Student: A lysine on one of the target's helices meets aromatic and acidic antibody side chains alike. The target is a DUF2283 domain-containing protein: MKEPYLEVTFRHGQPLAAYLYLPRQQGEKSRKTAKAGQGLIIDFGESGNPIGIEITAPSNVTADDINCVLVKLGLSRISNKELAPLHAA

The starting binder is an antibody Fv: VH: EVKLLESGPGLVQPSQTLSLTCTVSGFDDDYSSDSWVRQPPGKGLEWIAAISDEGSTKYNSALKSRLSINRDTSKSQVFLKMNSLQTEDTAIYFCTRSFGGSALLYWGPGTMVTVSS VL: DIQMTQSPPSLSASLGDKVTITCQASQDVGIRFAWYQQKPGKAPRQLIRYANQRTLGTPSRFSGSGSGRDFSFSISNVASEDIASYYCLQWKSGNTFGAGTKLEIK

Computed backbone of the complex, before any changes:
């Protein structure tokens, strides 16, 4: 299982959007989504497994909000240090 | 943390209807599905029925004619009814919750139901 | 309906052993497949989902493999706390548990 990783898109030095990649098979694409509150959207792959979390409003979400979704799905938490780019100035 | 707690009658007589309640707390119901699973003493696990947060139901085909699963979202409760009980329905009944394809992830401690005259 | 044939029904191991349990589905279930541990007197606990993904809190000595119809579950370095029954589950169509494997330490 590969480690999750966070990709952040910045605009004028502020986080605009982000995507948390979850472990997936190579080339696996989102087939279904679910809203998880706070601008978070869970992407599900072809087999129904969670493969990513879309973070559409980084300023409206905390590390705890993201980790609550991960724990709810039975996945490991991501450290505050790894999620720190969501709120980079 | 999700907590599930089953409640039921304990002892029932053959031919009666079983009514079980599962009370769920800890997380909201978004993208959830709740199931009942039973285990006769000394035997394996048998899935019985499920209900989604949208109200969609699924039943074990061998038991379907005797089953009804419902929910009350305002009280965070899930209900199982099983008609025409027989001694073979004696089991521990577990409530379990899944979120977004997690399969049966969170489990209550179970409640024993004994069907005996 | 999908049947799950789980083998063996019971298993005796020494501490430190590696043990392997198998399940065969009667139909292709893809990777909608999980493994559960049930200690005596307790509710089942999910250890692995999607054939090989450890659930939060599952020790790394537990592993799973397979897809489609043939699935395998292994415990490396068996410890006394691994005394339990183990069940496979498919959820491609309905939900079907295997009959279980009881692990004992000799």
């Amino acid at each position: 299982m590969k480690e999750p990783y966070l990709e952040v898109t910045f605009r004028h030095g502020q986080p605009l959007a982000a995507y948390l990649y979850l472990p997936r098979q190579q080339g696996e694409k989102s087939r279904k989504t679910a809203k998880a509150g706070q601008g978070l959207i869970i992407d599900f792959g072809e087999s129904g497994n969670p493969i990513g979390i879309e973070i559409t409003a980084p300023s409206n979400v905390t590390a705890d909000d993201i980790n609550c979704v991960l724990v709810k799905l039975g996945l490991s938490r991501i450290s505050n240090k790894e999620l720190a780019p969501l709120h980079a100035a | 943390e999700v907590k599930l707690l089953e409640s039921g009658p304990g002892l029932v007589q053959p031919s009666q209807t079983l009514s079980l309640t599962c009370t769920v707390s800890g997380f909201d119901d978004d993208y959830s599905s709740d199931s009942w699973v039973r285990q006769p003493p000394g035997k394996g696990l048998e899935w019985i029925a499920a209900i989604s947060d949208e109200g969609s139901t699924k039943y074990n085909s061998a038991l379907k004619s005797r089953l009804s699963i419902n929910r009350d979202t305002s009280k965070s409760q899930v209900f199982l009814k099983m008609n025409s009980l027989q001694t073979e329905d004696t089991a521990i009944y577990f409530c379990t919750r899944s979120f977004g394809g997690s399969a049966l992830l969170y489990w209550g401690p179970g409640t024993m139901v004994t069907v005996s005259s | 309906d999908i049947q799950m044939t789980q083998s063996p029904p019971s298993l005796s191991a020494s501490l430190g052993d590696k043990v392997t349990i198998t399940c065969q589905a009667s139909q292709d279930v893809g990777i909608r497949f999980a493994w559960y541990q049930q200690k005596p007197g307790k509710a089942p606990r999910q250890l692995i989902r999607y054939a090989n993904q450890r659930t939060l809190g599952t020790p790394s000595r537990f592993s799973g493999s397979g897809s489609g119809r043939d699935f395998s579950f292994s415990i490396s370095n068996v410890a006394s706390e691994d005394i339990a029954s183990y069940y496979c589950l498919q959820w491609k169509s309905g939900n079907t548990f295997g009959a279980g494997t009881k692990l004992e330490i000799k």

How should I read its mutants?

Tutor: Structures, and any gain, loss or retention of binding, are computed rather than measured. HC and LC mark the antibody's heavy and light chains, each numbered sequentially. Unmarked residues, like that lysine, Lys72, are the target's.

Student: What about valine in place of LC Leu56? This CDR-L2 leucine touches Val71, Gly74, Leu75 and Ser76, with a backbone hydrogen bond to Gly74.

Tutor: By the model, binding is about equally likely, so the parent sequence stays. Valine keeps only Leu75 and Ser76, suggesting the other contacts are dispensable here.

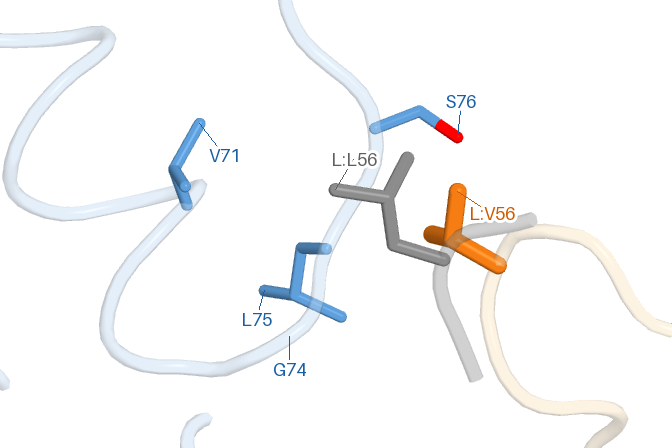
Valine in place of LC Leu56 near Val71, Gly74, Leu75 and Ser76, with the old side chain gray, the new orange and the target blue. Dashes in these pictures mark polar contacts in a single prediction; the text follows the consensus of the predictions, so the two can differ.

Student: And glutamate in place of HC Tyr106, in CDR-H3, which hydrogen-bonds to the backbone of Val71 and Lys72?

Tutor: That mutant is far less likely to bind, and the model cannot place it reliably. Backbone carbonyls probably welcome tyrosine's hydroxyl, whereas a carboxylate has no hydrogen to donate.

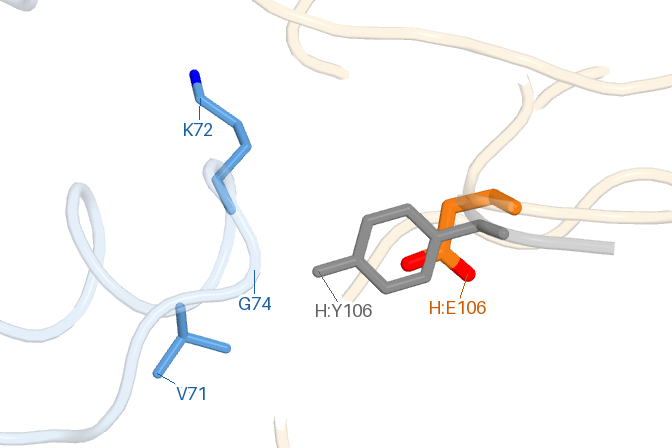
Glutamate in place of HC Tyr106, beside Val71, Lys72 and Gly74.

Student: Take serine in place of HC Glu54, alanine in place of HC Gly100 and glutamine in place of LC Arg32. The glutamate has no steady contact, the glycine grazes Phe44, Gly48, Pro50 and Leu73, and the arginine hydrogen-bonds to Ser47's backbone.

Tutor: The model finds this more likely to bind, and it becomes the parent sequence. The glutamine only brushes Ser47, and the other two make no steady contact. However, HC Phe99 moves from Lys72 onto Phe44, Pro50 and Leu73. That hydrophobic packing may help, though no single replacement can be credited.

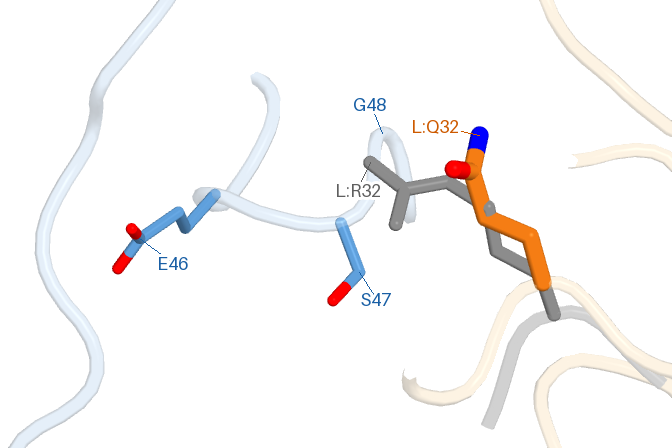
Glutamine in place of LC Arg32, near Glu46, Ser47 and Gly48.

Student: Suppose we put valine in place of HC Tyr31, histidine in place of LC Ile31 and threonine in place of LC Leu56. The tyrosine, in CDR-H1, lies against Ala36, Ile42 and Lys72, the isoleucine against Ser47, and the leucine against Gly74 and Ser76.

Tutor: Predicted binding becomes far less likely, with no dependable pose. Three contacts change together, so the cause is unresolved.

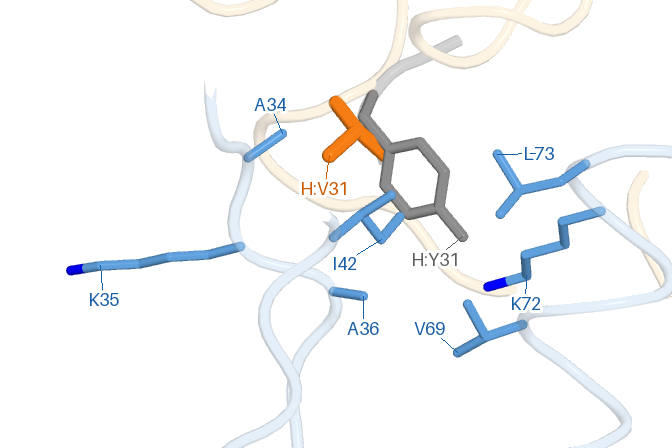
Valine in place of HC Tyr31, near Ala36, Ile42 and Lys72.

Student: How about phenylalanine in place of HC Tyr31, lysine in place of HC Ser54 and leucine in place of LC Phe33? Only the tyrosine touches the target steadily.

Tutor: This is far less likely to bind, by the model, and its placement is uncertain. The lost hydroxyl could matter, but so could indirect effects on the loops.

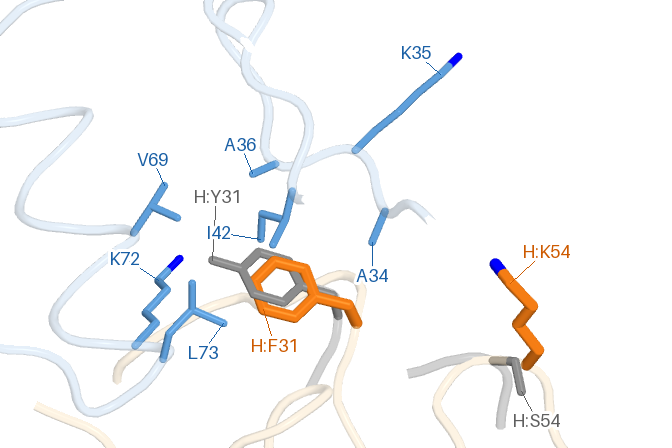
Phenylalanine in place of HC Tyr31 and lysine in place of HC Ser54, with Ala36, Ile42 and Lys72.

Student: And asparagine in place of HC Gly101, which has no steady contact?

Tutor: The model rates it far less likely to bind and settles on no pose. Contacts don't explain that; perhaps CDR-H3 needs glycine's flexibility or small size.

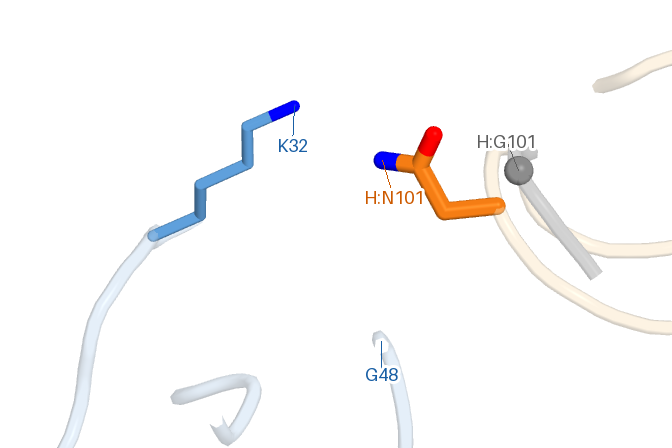
Asparagine in place of HC Gly101, with Lys32 and Gly48.

Student: Consider tyrosine in place of HC Phe27, phenylalanine in place of HC Tyr31 and lysine in place of LC Arg49. Both original rings touch Lys72, and the framework arginine hydrogen-bonds to Leu73's backbone.

Tutor: Binding is far less likely in the prediction. Yet HC Tyr27 adds Cys68 and Val71, HC Phe31 adds Leu73, and LC Lys49 adds a bond to Gly74's backbone. HC Phe99 leaves its hydrophobic patch for Lys72, but the contacts give no clear explanation.

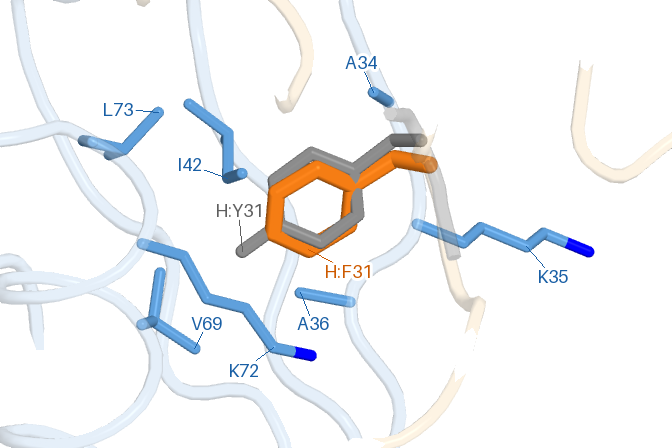
Phenylalanine in place of HC Tyr31, near Ala36, Ile42, Lys72 and Leu73.

Student: What of valine in place of HC Phe27, leucine in place of HC Tyr31 and serine in place of LC Tyr50? That CDR-L2 tyrosine covers Ser47, Gly48 and Asn49, hydrogen-bonding to Gly48's backbone.

Tutor: By the model, this mutant is far less likely to bind. The pose shifts: valine keeps Lys72, leucine touches only Ala34, and serine skims Gln25, Ser47 and Asn49. Serine may be too short to cover that loop, though its effect isn't isolated.

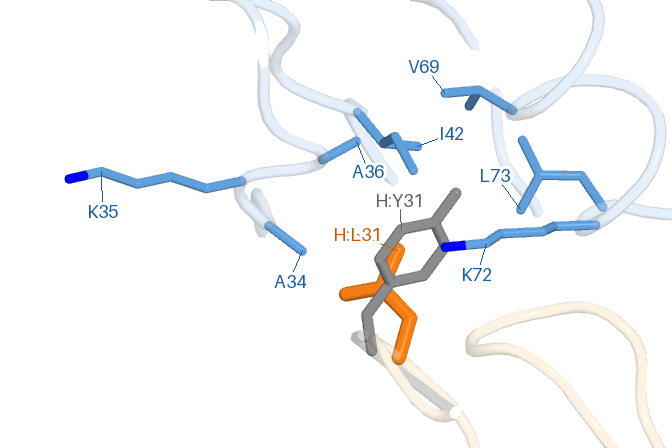
Leucine in place of HC Tyr31, near Ala34, Ala36 and Ile42.

Student: And alanine in place of HC Asp28, which forms a salt bridge with Lys72?

Tutor: The modelled chance of binding falls sharply, and no trustworthy pose emerges. The aspartate might matter through its charge or by shaping CDR-H1.

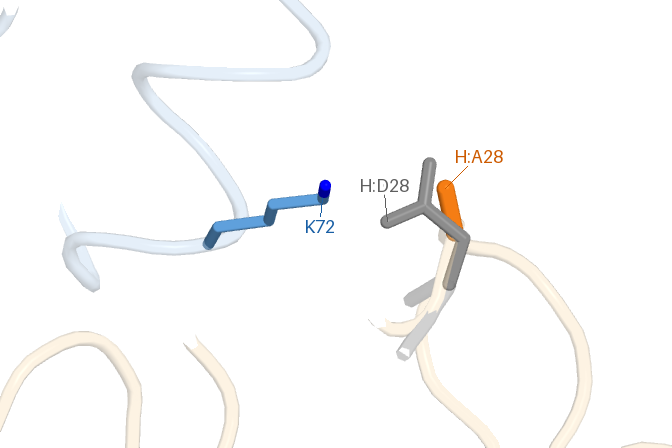
Alanine in place of HC Asp28, overlaid on the parent sequence's pose beside Lys72.

Student: Take serine in place of HC Phe27, valine in place of LC Ile31 and proline in place of LC Tyr50. The originals touch Lys72, Ser47 and the loop around Gly48, respectively.

Tutor: The model leaves it without a reliable position and far less likely to bind. Two rings disappear and proline may distort CDR-L2; either could contribute.

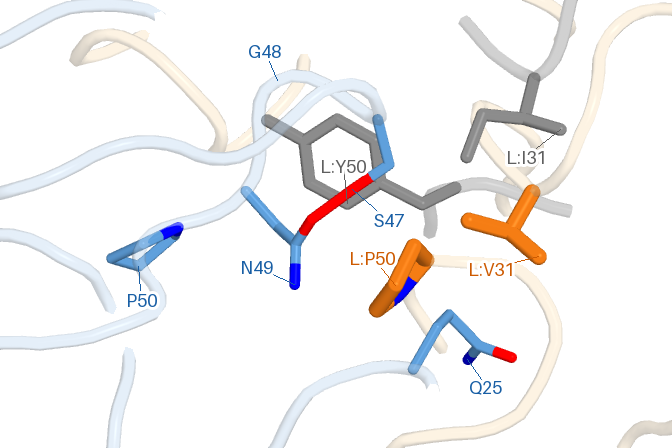
Proline in place of LC Tyr50 and valine in place of LC Ile31, near Ser47, Gly48 and Asn49.

Student: What about threonine in place of HC Gly26, proline in place of HC Phe99 and phenylalanine in place of LC Tyr50? The glycine has no steady contact, HC Phe99 meets Phe44, Pro50 and Leu73, and the tyrosine bonds to Gly48.

Tutor: Far less likely to bind, says the model, with no clear pose. Lost hydrophobic packing, a missing hydroxyl and stiffer loops are all plausible causes.

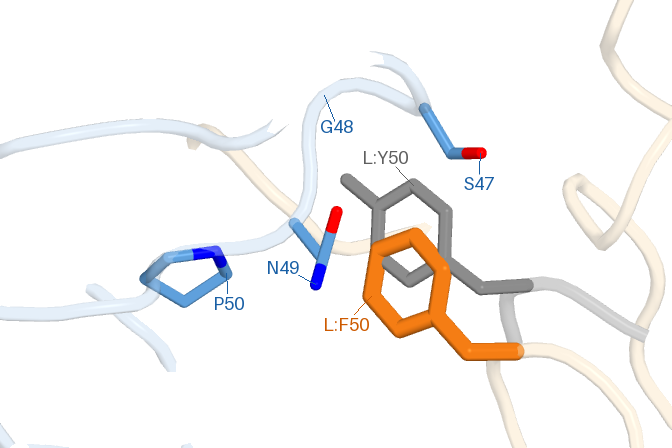
Phenylalanine in place of LC Tyr50, alongside Ser47, Gly48, Asn49 and Pro50.

Student: And glycine in place of HC Tyr31, the ring against Ala36, Ile42 and Lys72?

Tutor: Binding is predicted to be far less likely, and the pose is unresolved. Glycine presumably leaves that surface uncovered and loosens the loop.

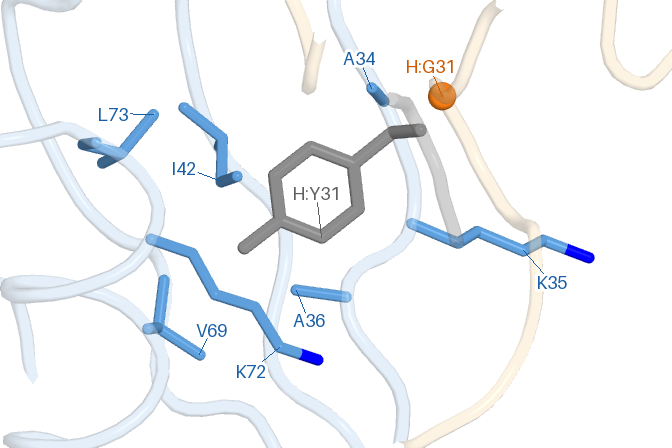
Glycine in place of HC Tyr31, near Ala36, Ile42 and Lys72.

Student: And leucine in place of that same HC Tyr31, by itself?

Tutor: It is more likely to bind, by the model, and becomes the parent sequence. Leucine rests on Ala34 and Ala36, probably suiting their small nonpolar side chains. HC Phe99 trades Phe44 and Pro50 for Lys72, HC Ala100 picks up Phe44, and HC Tyr106 gains a bond to Lys72's backbone. HC Asp28 loses its salt bridge, so that bridge alone seems not to explain its importance. The earlier leucine mutant presumably suffered from its accompanying replacements.

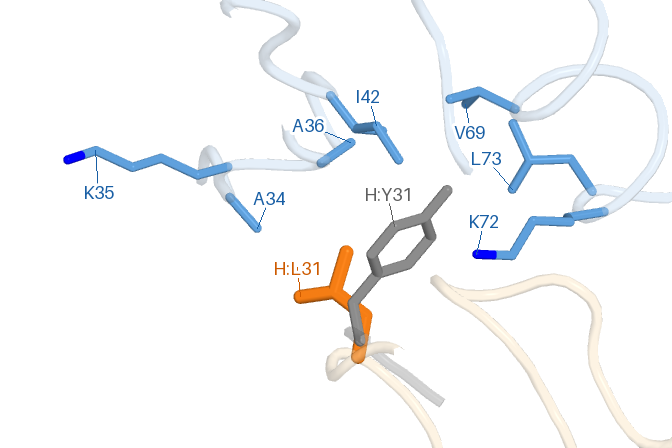
Leucine in place of HC Tyr31, with Ala34, Ala36, Ile42 and Lys72.

Student: How about valine in place of HC Ser102, which grazes Leu73?

Tutor: The model makes binding less likely, although valine reaches Pro50 and the salt bridge returns. Those contacts don't explain it; branching might strain CDR-H3.

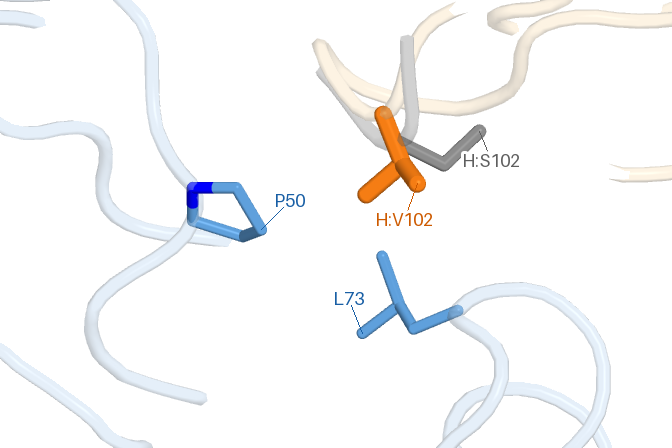
Valine in place of HC Ser102, near Pro50 and Leu73.

Student: And threonine in place of HC Ala100, which sits against Phe44?

Tutor: This is predicted to be less likely to bind. Threonine makes no steady contact, HC Leu31 loses Ala34, and HC Tyr106 loses Lys72, though the salt bridge re-forms and HC Phe99 regains Phe44. A larger, polar side chain probably fits this spot poorly.

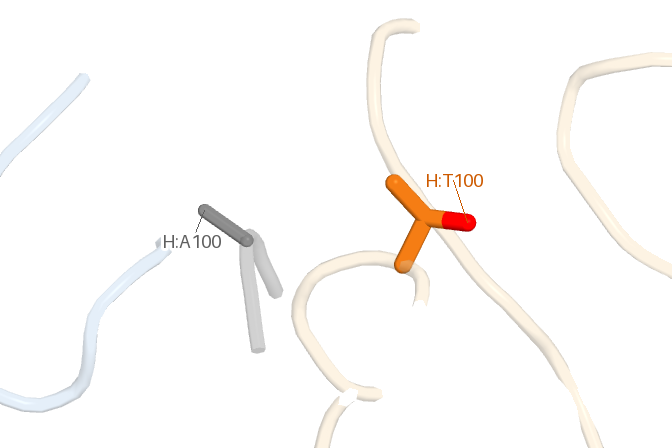
Threonine in place of HC Ala100, with the old binder overlaid on the new pose and no target residue close enough to draw.

Student: Which design comes out best?

Tutor: The one carrying HC Leu31, HC Ser54, HC Ala100 and LC Gln32. By the model, it is far more likely to bind than the starting antibody, with a confidently predicted interface: VH: EVKLLESGPGLVQPSQTLSLTCTVSGFDDDLSSDSWVRQPPGKGLEWIAAISDSGSTKYNSALKSRLSINRDTSKSQVFLKMNSLQTEDTAIYFCTRSFAGSALLYWGPGTMVTVSS VL: DIQMTQSPPSLSASLGDKVTITCQASQDVGIQFAWYQQKPGKAPRQLIRYANQRTLGTPSRFSGSGSGRDFSFSISNVASEDIASYYCLQWKSGNTFGAGTKLEIK

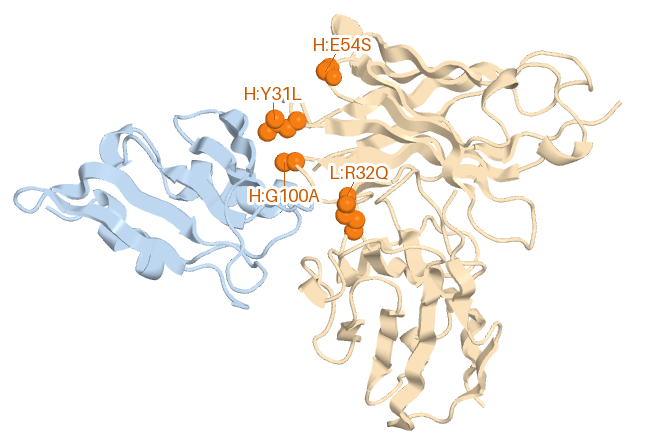
The final complex, with the target pale blue, the binder pale orange and the changed side chains as orange spheres.

Student: So what does this target want?

Tutor: The predictions favor leucine at HC 31 over Ala34 and Ala36, alanine at HC 100 against Phe44, and tyrosine at HC 106 bonding to the backbone of Val71 and Lys72. They also favor keeping HC Asp28 and HC Gly101.

HC Phe27 and HC Phe99 flank Lys72, LC Arg49 bonds to Leu73's backbone, and LC Tyr50 covers the Gly48 loop. These look worth keeping, though none is replaced alone. LC 56 accepts leucine or valine. The predictions disfavor glycine at HC 31, glutamate at HC 106 and extra bulk at HC 100 through 102.